Designing a helical minibinder against ClpS

This site on ClpS, the bacterial ATP-dependent Clp protease adaptor, mixes exposed hydrophobic side chains with acidic and basic ones on a mostly helical surface. A binder has to cover the greasy parts while accommodating the charges beside them.

Target sequence: MARGRMDGMTERPEGQTGPRKSGPRVDRPWKVILYNDDVHKFEDVVRQVRKATGFSLLRAMEITYVAHNVGEAVVYEGAFIDCVQVADELRKAGLSARIFG

Starting binder, 80 residues: ESKKERQKLIRKMIKLIKELIKMYPIYFPNDPKRLIKFLEFLIEAAEELKKIADKDQRKELKEIIKFLKKELKEVKKKLQ

Predicted complex (target, then binder):
């Protein structure tokens, strides 16, 4: 059932992170895709990816490089609510991001 | 196998850093403070990349870092 605010009327974030990984299949059903754009400079995109994900500098550079050269890159894989948070942070920065599941 | 992919990634990142070095004079013609931040970003990236690079790549990255630190110093002097 939903771990929504309706059942646990609490501000505790624990419900959305779950007690552990998304279970036996480390293959999470959701992904955040970052798309290339011509507006932001490379280092600005890297900074925003790091902010949204907490990833290392080099990991964020790799993701940004792929988006630049391929046109899109997977930024994050995980639970839907986490993907929403990552995508929202990227969109707040003016970047083009979508969630797929 | 993962060593091969790692080396391919490192080479791509070195190439990218070199491309960004060519662009920085164009990026910030009227904003030396942002140029300083950009140079610091490149130095940080090169230092991190050096940690996982092989001997030849580390030598190349050391030269890049030396160049970048010299450029950073010059920009800070002009900001004076």
């Amino acid at each position: 059932m939903a771990r929504g605010r309706m059942d646990g009327m609490t501000e505790r974030p624990e419900g959305q992170t779950g007690p552990r990984k998304s279970g036996p299949r480390v293959d999470r059903p959701w992904k955040v895709i970052l798309y290339n754009d011509d507006v932001h400079k490379f280092e600005d995109v890297v900074r925003q990816v790091r902010k949204a994900t907490g990833f290392s500098l080099l990991r964020a550079m790799e993701i940004t490089y792929v988006a630049h050269n391929v046109g899109e890159a997977v930024v994050y894989e995980g639970a839907f609510i986490d993907c929403v948070q990552v995508a929202d942070e990227l969109r707040k920065a003016g970047l083009s991001a979508r969630i797929f599941g | 196998e993962s060593k091969k992919e790692r080396q391919k990634l490192i080479r791509k990142m070195i190439k990218l850093i070199k491309e960004l070095i060519k662009m920085y004079p164009i990026y910030f013609p009227n904003d030396p403070k942002r140029l300083i931040k950009f140079l610091e970003f490149l130095i940080e990236a090169a230092e991190e990349l050096k940690k996982i690079a092989d001997k030849d790549q580390r030598k190349e990255l050391k030269e890049i870092i030396k160049f970048l630190k010299k450029e950073l110093k010059e920009v800070k002097k002009k900001l004076q």

Nothing here is measured: both the structures and the effects on binding come from a computer model's assessment of the interface.

Initially, the binder's first helix lies against target F42, M61, E62 and Y65, and its second covers target E43, V46, L57, L58 and M61. Each candidate is built from and compared with the best design so far, which I call the template.

Candidate 1 makes the change L9→F in helix 1, where the leucine rests against target E62. Predicted binding is stronger, and this becomes the template. The phenylalanine keeps E62 and also reaches target L58, so the larger ring probably helps by covering more hydrophobic surface.

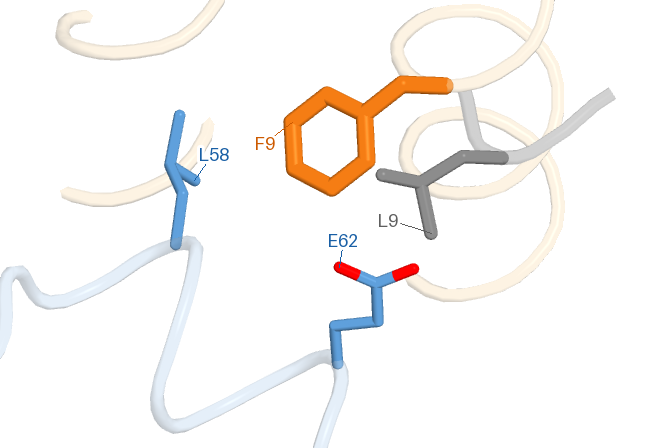
L9→F beside target L58 and E62, with the old side chain gray, the new one orange and target residues blue. The close-ups each come from a single predicted structure, whose polar contacts are dashed; some don't hold up in repeat predictions, and the text doesn't count them.

Candidate 2 combines L16→E in helix 1 with F41→W in helix 2. The leucine touches target F42, M61 and Y65, and the phenylalanine touches target F42, E43, V46, L57 and M61. Computed binding goes down sharply, and the template stays. The binder has no reliable placement, so its new contacts are unknown. Burying a charge or crowding in a larger ring could each be responsible.

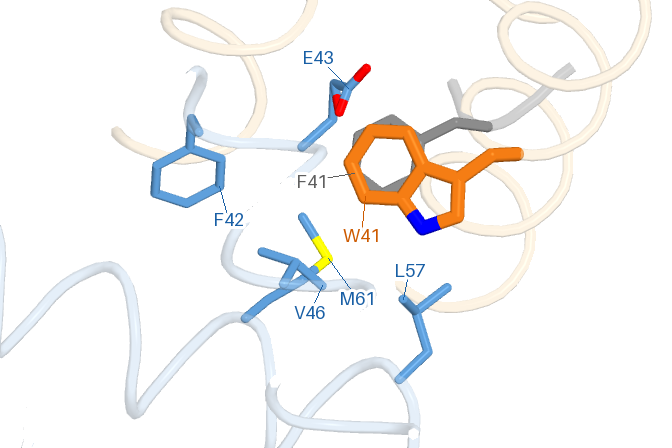
F41→W with target F42, E43, V46, L57 and M61.

Candidate 3 pairs Y27→W, at a loop residue lying against target K41, with E48→R, at a helix 2 residue lying against target L58. The pair is predicted to destabilize the complex greatly and is dropped. No trustworthy pose emerges to explain why, though extra bulk in the loop and a reversed charge are both plausible causes.

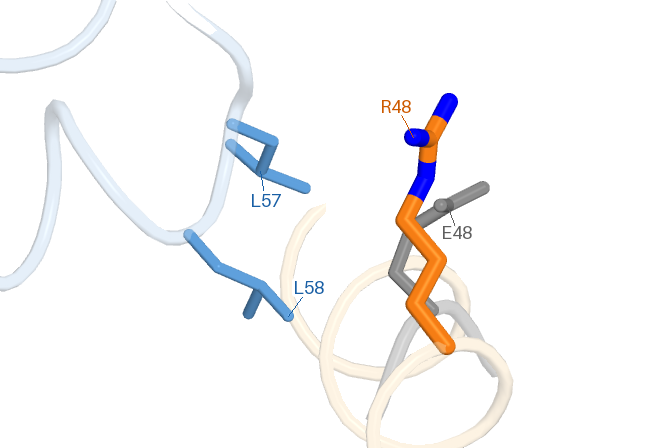
E48→R with target L57 and L58.

Candidate 4 carries L16→N and L20→I in helix 1. Both leucines contact target F42, and binder L16 also meets target M61 and Y65. Predicted binding is far weaker, so neither change is kept. The docking is uncertain, but I suspect the polar amide suits this hydrophobic patch poorly. The reshaped side chain at position 20 may also contribute.

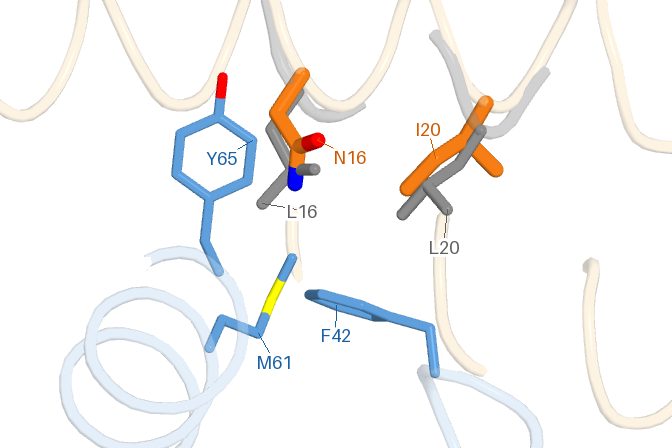
L16→N and L20→I with target F42, M61 and Y65.

Candidate 5 has L16→I and E19→D, again in helix 1. The leucine sits against target F42, M61 and Y65, while the glutamate has no lasting partner. Computed binding goes up, and both changes enter the template. The isoleucine retains only Y65, which the aspartate now also touches and hydrogen bonds to. Elsewhere, binder K12, M13 and R34 gain target E62, L58 and K41 respectively, while binder F38 stops packing against target E43. The shorter acid may be better placed for the tyrosine while position 16 stays nonpolar, but the two effects cannot be separated.

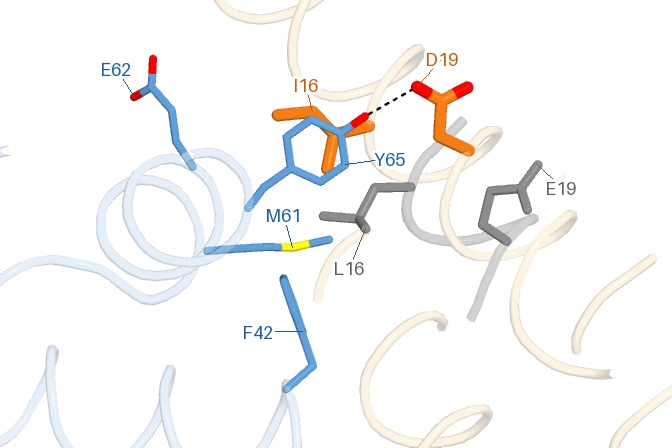
L16→I and E19→D with target F42, M61, E62 and Y65.

Candidate 6 is L42→A, at a helix 2 leucine that only grazes target M61. Predicted binding is weaker, so the leucine stays. Alanine makes no persistent contact. So little interface is lost that the leucine may matter more for supporting the binder's own helices.

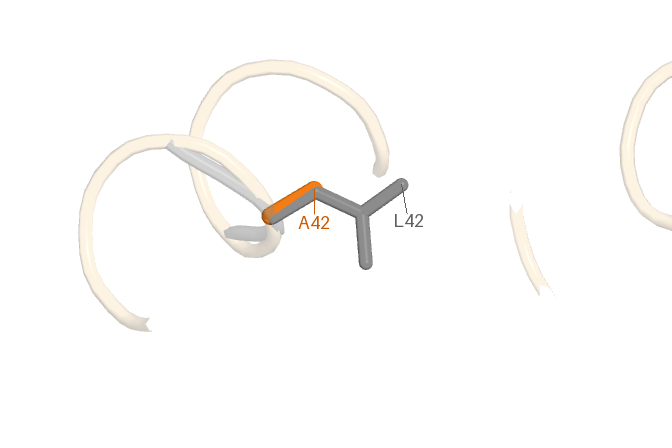
L42→A, with the old binder overlaid on the new pose and no target residue near enough to draw.

Candidate 7 joins F9→L in helix 1 to I52→V in helix 2. The phenylalanine leans on target L58, which the isoleucine just brushes. Computed binding falls a long way, and the template is unchanged. Leucine only skims target E62, and valine has no stable contact. Uncovering L58 is the likely cost, in agreement with candidate 1, although the share due to each change is unknown.

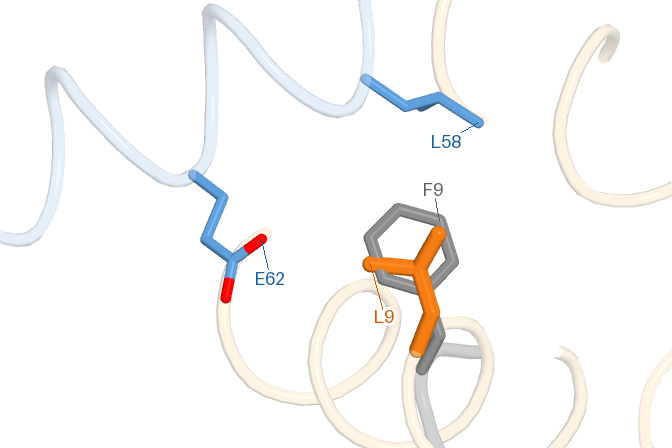
F9→L with target L58 and E62.

Candidate 8 shortens two helix 2 residues, K37→G and L49→A. The lysine has no regular target partner, and the leucine contacts target L58. Together they are predicted to stabilize the complex greatly, giving a new template. Glycine lightly touches target E43, and alanine still reaches L58. Over on helix 1, I16 gains target M61 and E62, and I17 gains M61. Less bulk may let the helices settle more snugly onto the target, though neither change is tested alone.

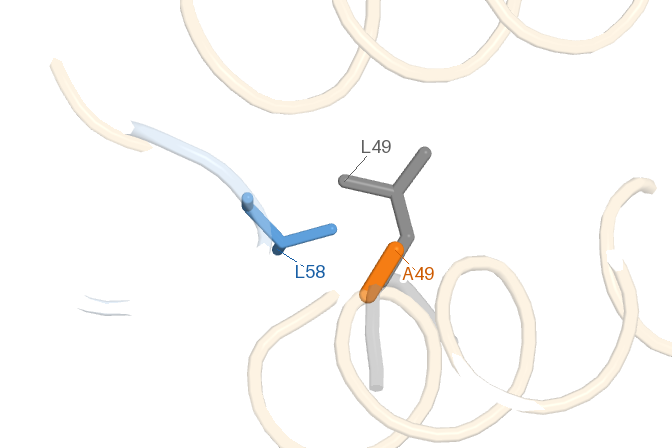
L49→A with target L58.

Candidate 9 tries I16→V and E48→L. The helix 1 isoleucine now covers target M61, E62 and Y65, and the helix 2 glutamate lies on target L58. Predicted binding is much weaker, and both changes are discarded. The model finds no dependable arrangement. Valine may be too short to fill the space, or position 48 may need its glutamate, which candidate 3 also replaces.

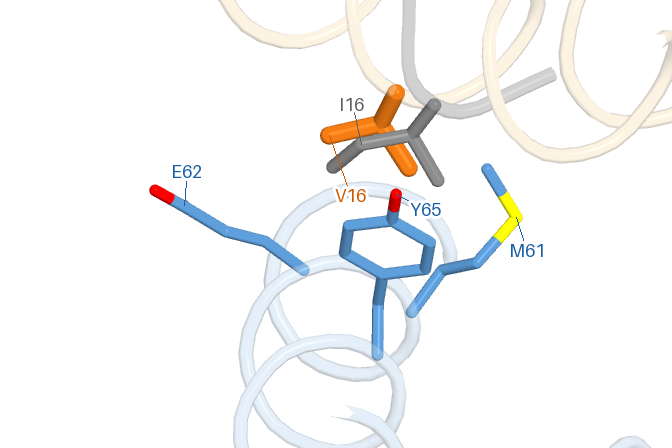
I16→V with target M61, E62 and Y65.

Candidate 10 introduces E1→M at the N terminus, which has no sustained target contact, and R34→D in helix 2, where arginine sits against the similarly positive target K41. Computed binding goes up, and both are carried forward. Aspartate forms a salt bridge with K41, binder L20 picks up target M61, and the new methionine stays off the interface. Turning repulsion into attraction is the likeliest explanation, though R34→D is not isolated.

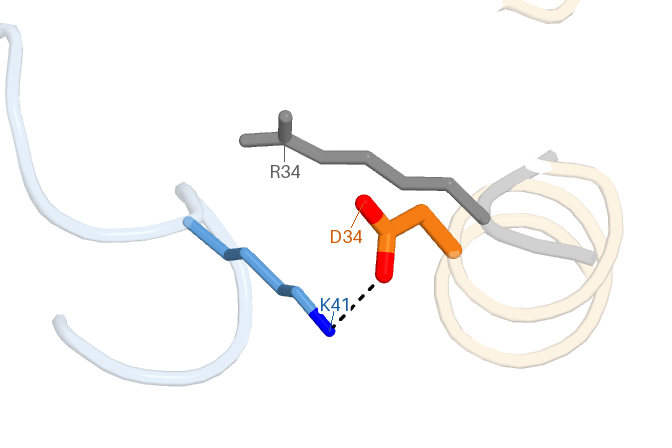
R34→D with target K41.

Candidate 11 makes K62→N and K77→A in helix 3, where neither lysine engages the target. Predicted binding is about the same, and the template stands. The replacements make no contacts either, which probably explains the indifference. Binder A49 loses its contact with target L58 at no evident cost.

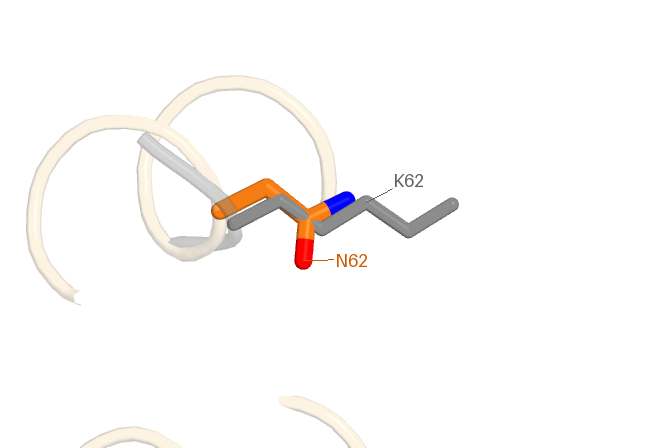
Binder K62→N, with no target residue close enough to show.

Candidate 12 puts A45→F in helix 2, where the alanine's methyl group meets target M61. This is predicted to destabilize the complex severely, so alanine remains. The ring touches target L57, L58 and M61, but binder M13 and I17 lose M61, and binder D34 no longer packs against target K41. It probably acts as a wedge, gaining local contacts while holding the rest of the binder away.

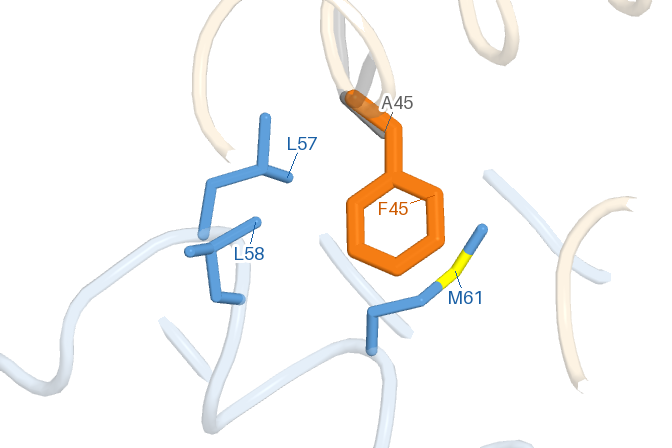
A45→F with target L57, L58 and M61.

Candidate 13 is K78→A, at a helix 3 lysine outside the interface. Computed binding holds roughly steady, and the change is not adopted. Alanine likewise finds no partner, so there seems to be little to gain or lose here.

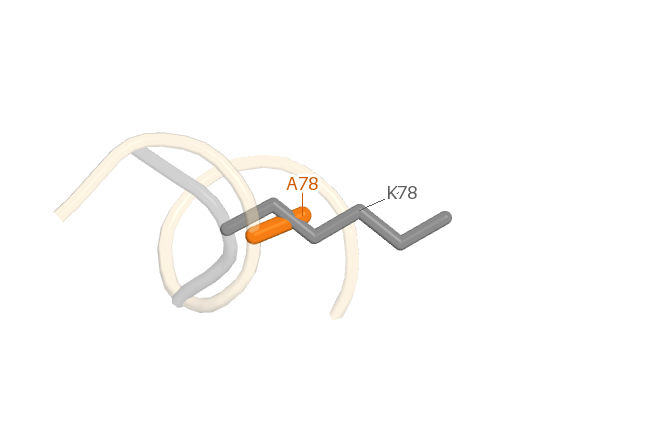
K78→A, with the old binder overlaid on the new pose and no target residue within drawing range.

Candidate 14 combines F38→Y and E44→D in helix 2. The phenylalanine contacts target E43, including through a backbone hydrogen bond, and the glutamate rests on target L57. There is no clear shift in predicted binding, so the template is retained. Tyrosine still lies against E43, without the hydrogen bond, and aspartate only just reaches L57. These positions appear to tolerate conservative swaps, unless opposing effects cancel.

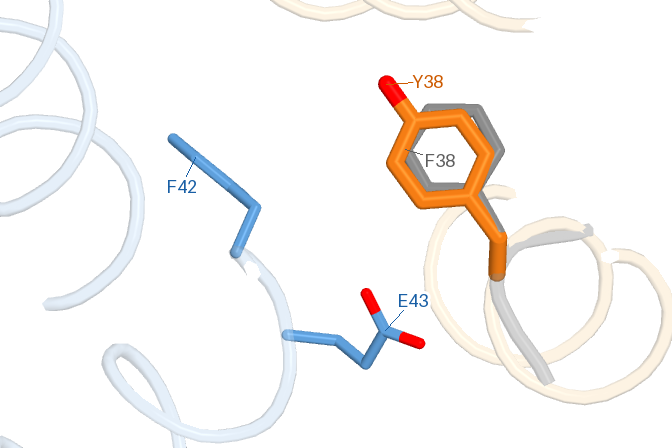
F38→Y with target F42 and E43, the old binder overlaid on the new pose.

Candidate 15 makes K15→F in helix 1, where lysine has a glancing contact with target Y65. Computed binding is essentially unchanged, and lysine is kept. The ring's contact is just as marginal, while binder L20 loses target M61 and binder M23 loses target H68. The position is probably too peripheral for useful aromatic packing.

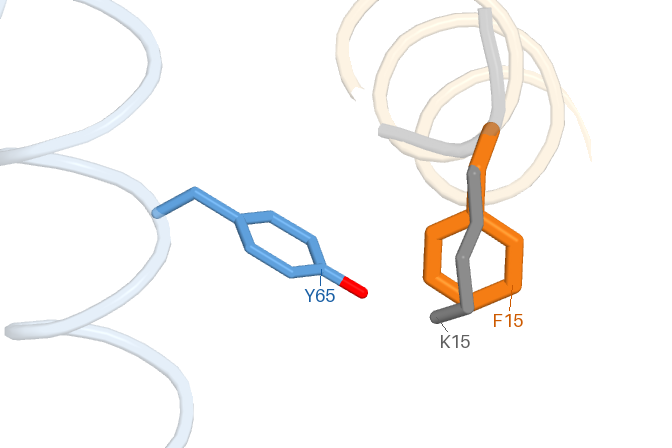
K15→F with target Y65.

Candidate 16 is L61→I in the binder's helix 3, where leucine makes no consistent target contact. The predicted stability of the complex stays about level, and the change is left out. Isoleucine is also clear of the target, and the fold presumably accepts either isomer.

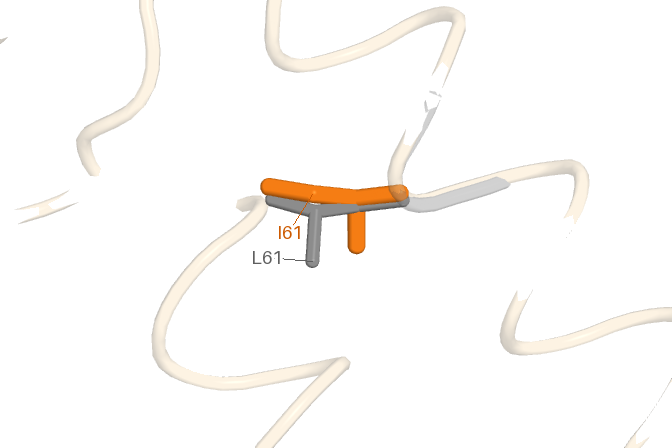
Binder L61→I, with the old binder overlaid on the new pose and no target residue near enough to appear.

The best design overall is candidate 10, carrying E1→M, L9→F, L16→I, E19→D, R34→D, K37→G and L49→A. Its predicted binding is far stronger than that of the starting binder, and its interface is modelled with confidence.

Final sequence: MSKKERQKFIRKMIKIIKDLIKMYPIYFPNDPKDLIGFLEFLIEAAEEAKKIADKDQRKELKEIIKFLKKELKEVKKKLQ

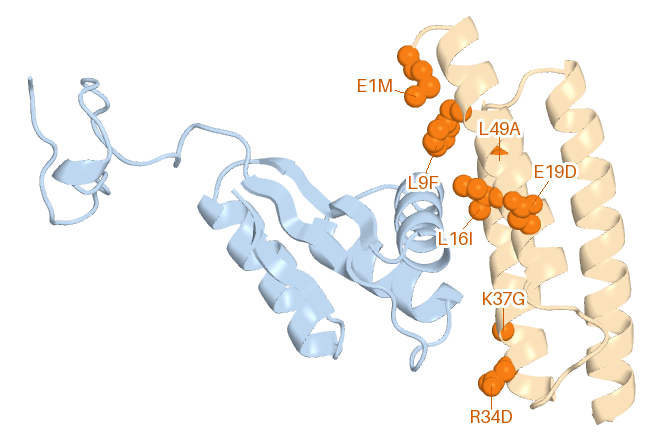
The whole final complex, with the target pale blue, the binder pale orange and side chains that differ from the start as orange spheres.

For this target, the predictions favor a close hydrophobic fit around its L58 and M61. From helix 1, that means phenylalanine at 9 and nonpolar M13, I16, I17 and L20. From helix 2, it means F41 spanning the patch from target F42 to M61, leucine retained at 42, and a small alanine at 45. Small residues at 37 and 49 are favored as a pair. At the edges, the favored designs use binder D19 to hydrogen bond to target Y65 and binder D34 to pair with target K41, while binder K12 pairs with target E62 and binder E48 lies against target L58.

The predictions argue most directly against a bulky ring at binder position 45 and against trimming 42. With less certainty, because the changes come in pairs, they also disfavor polar or shorter residues at 16, isoleucine at 20, tryptophan at 27 or 41, shrinking 9 and 52, and arginine or leucine at 48. The changes sampled in helix 3 make little difference to computed binding.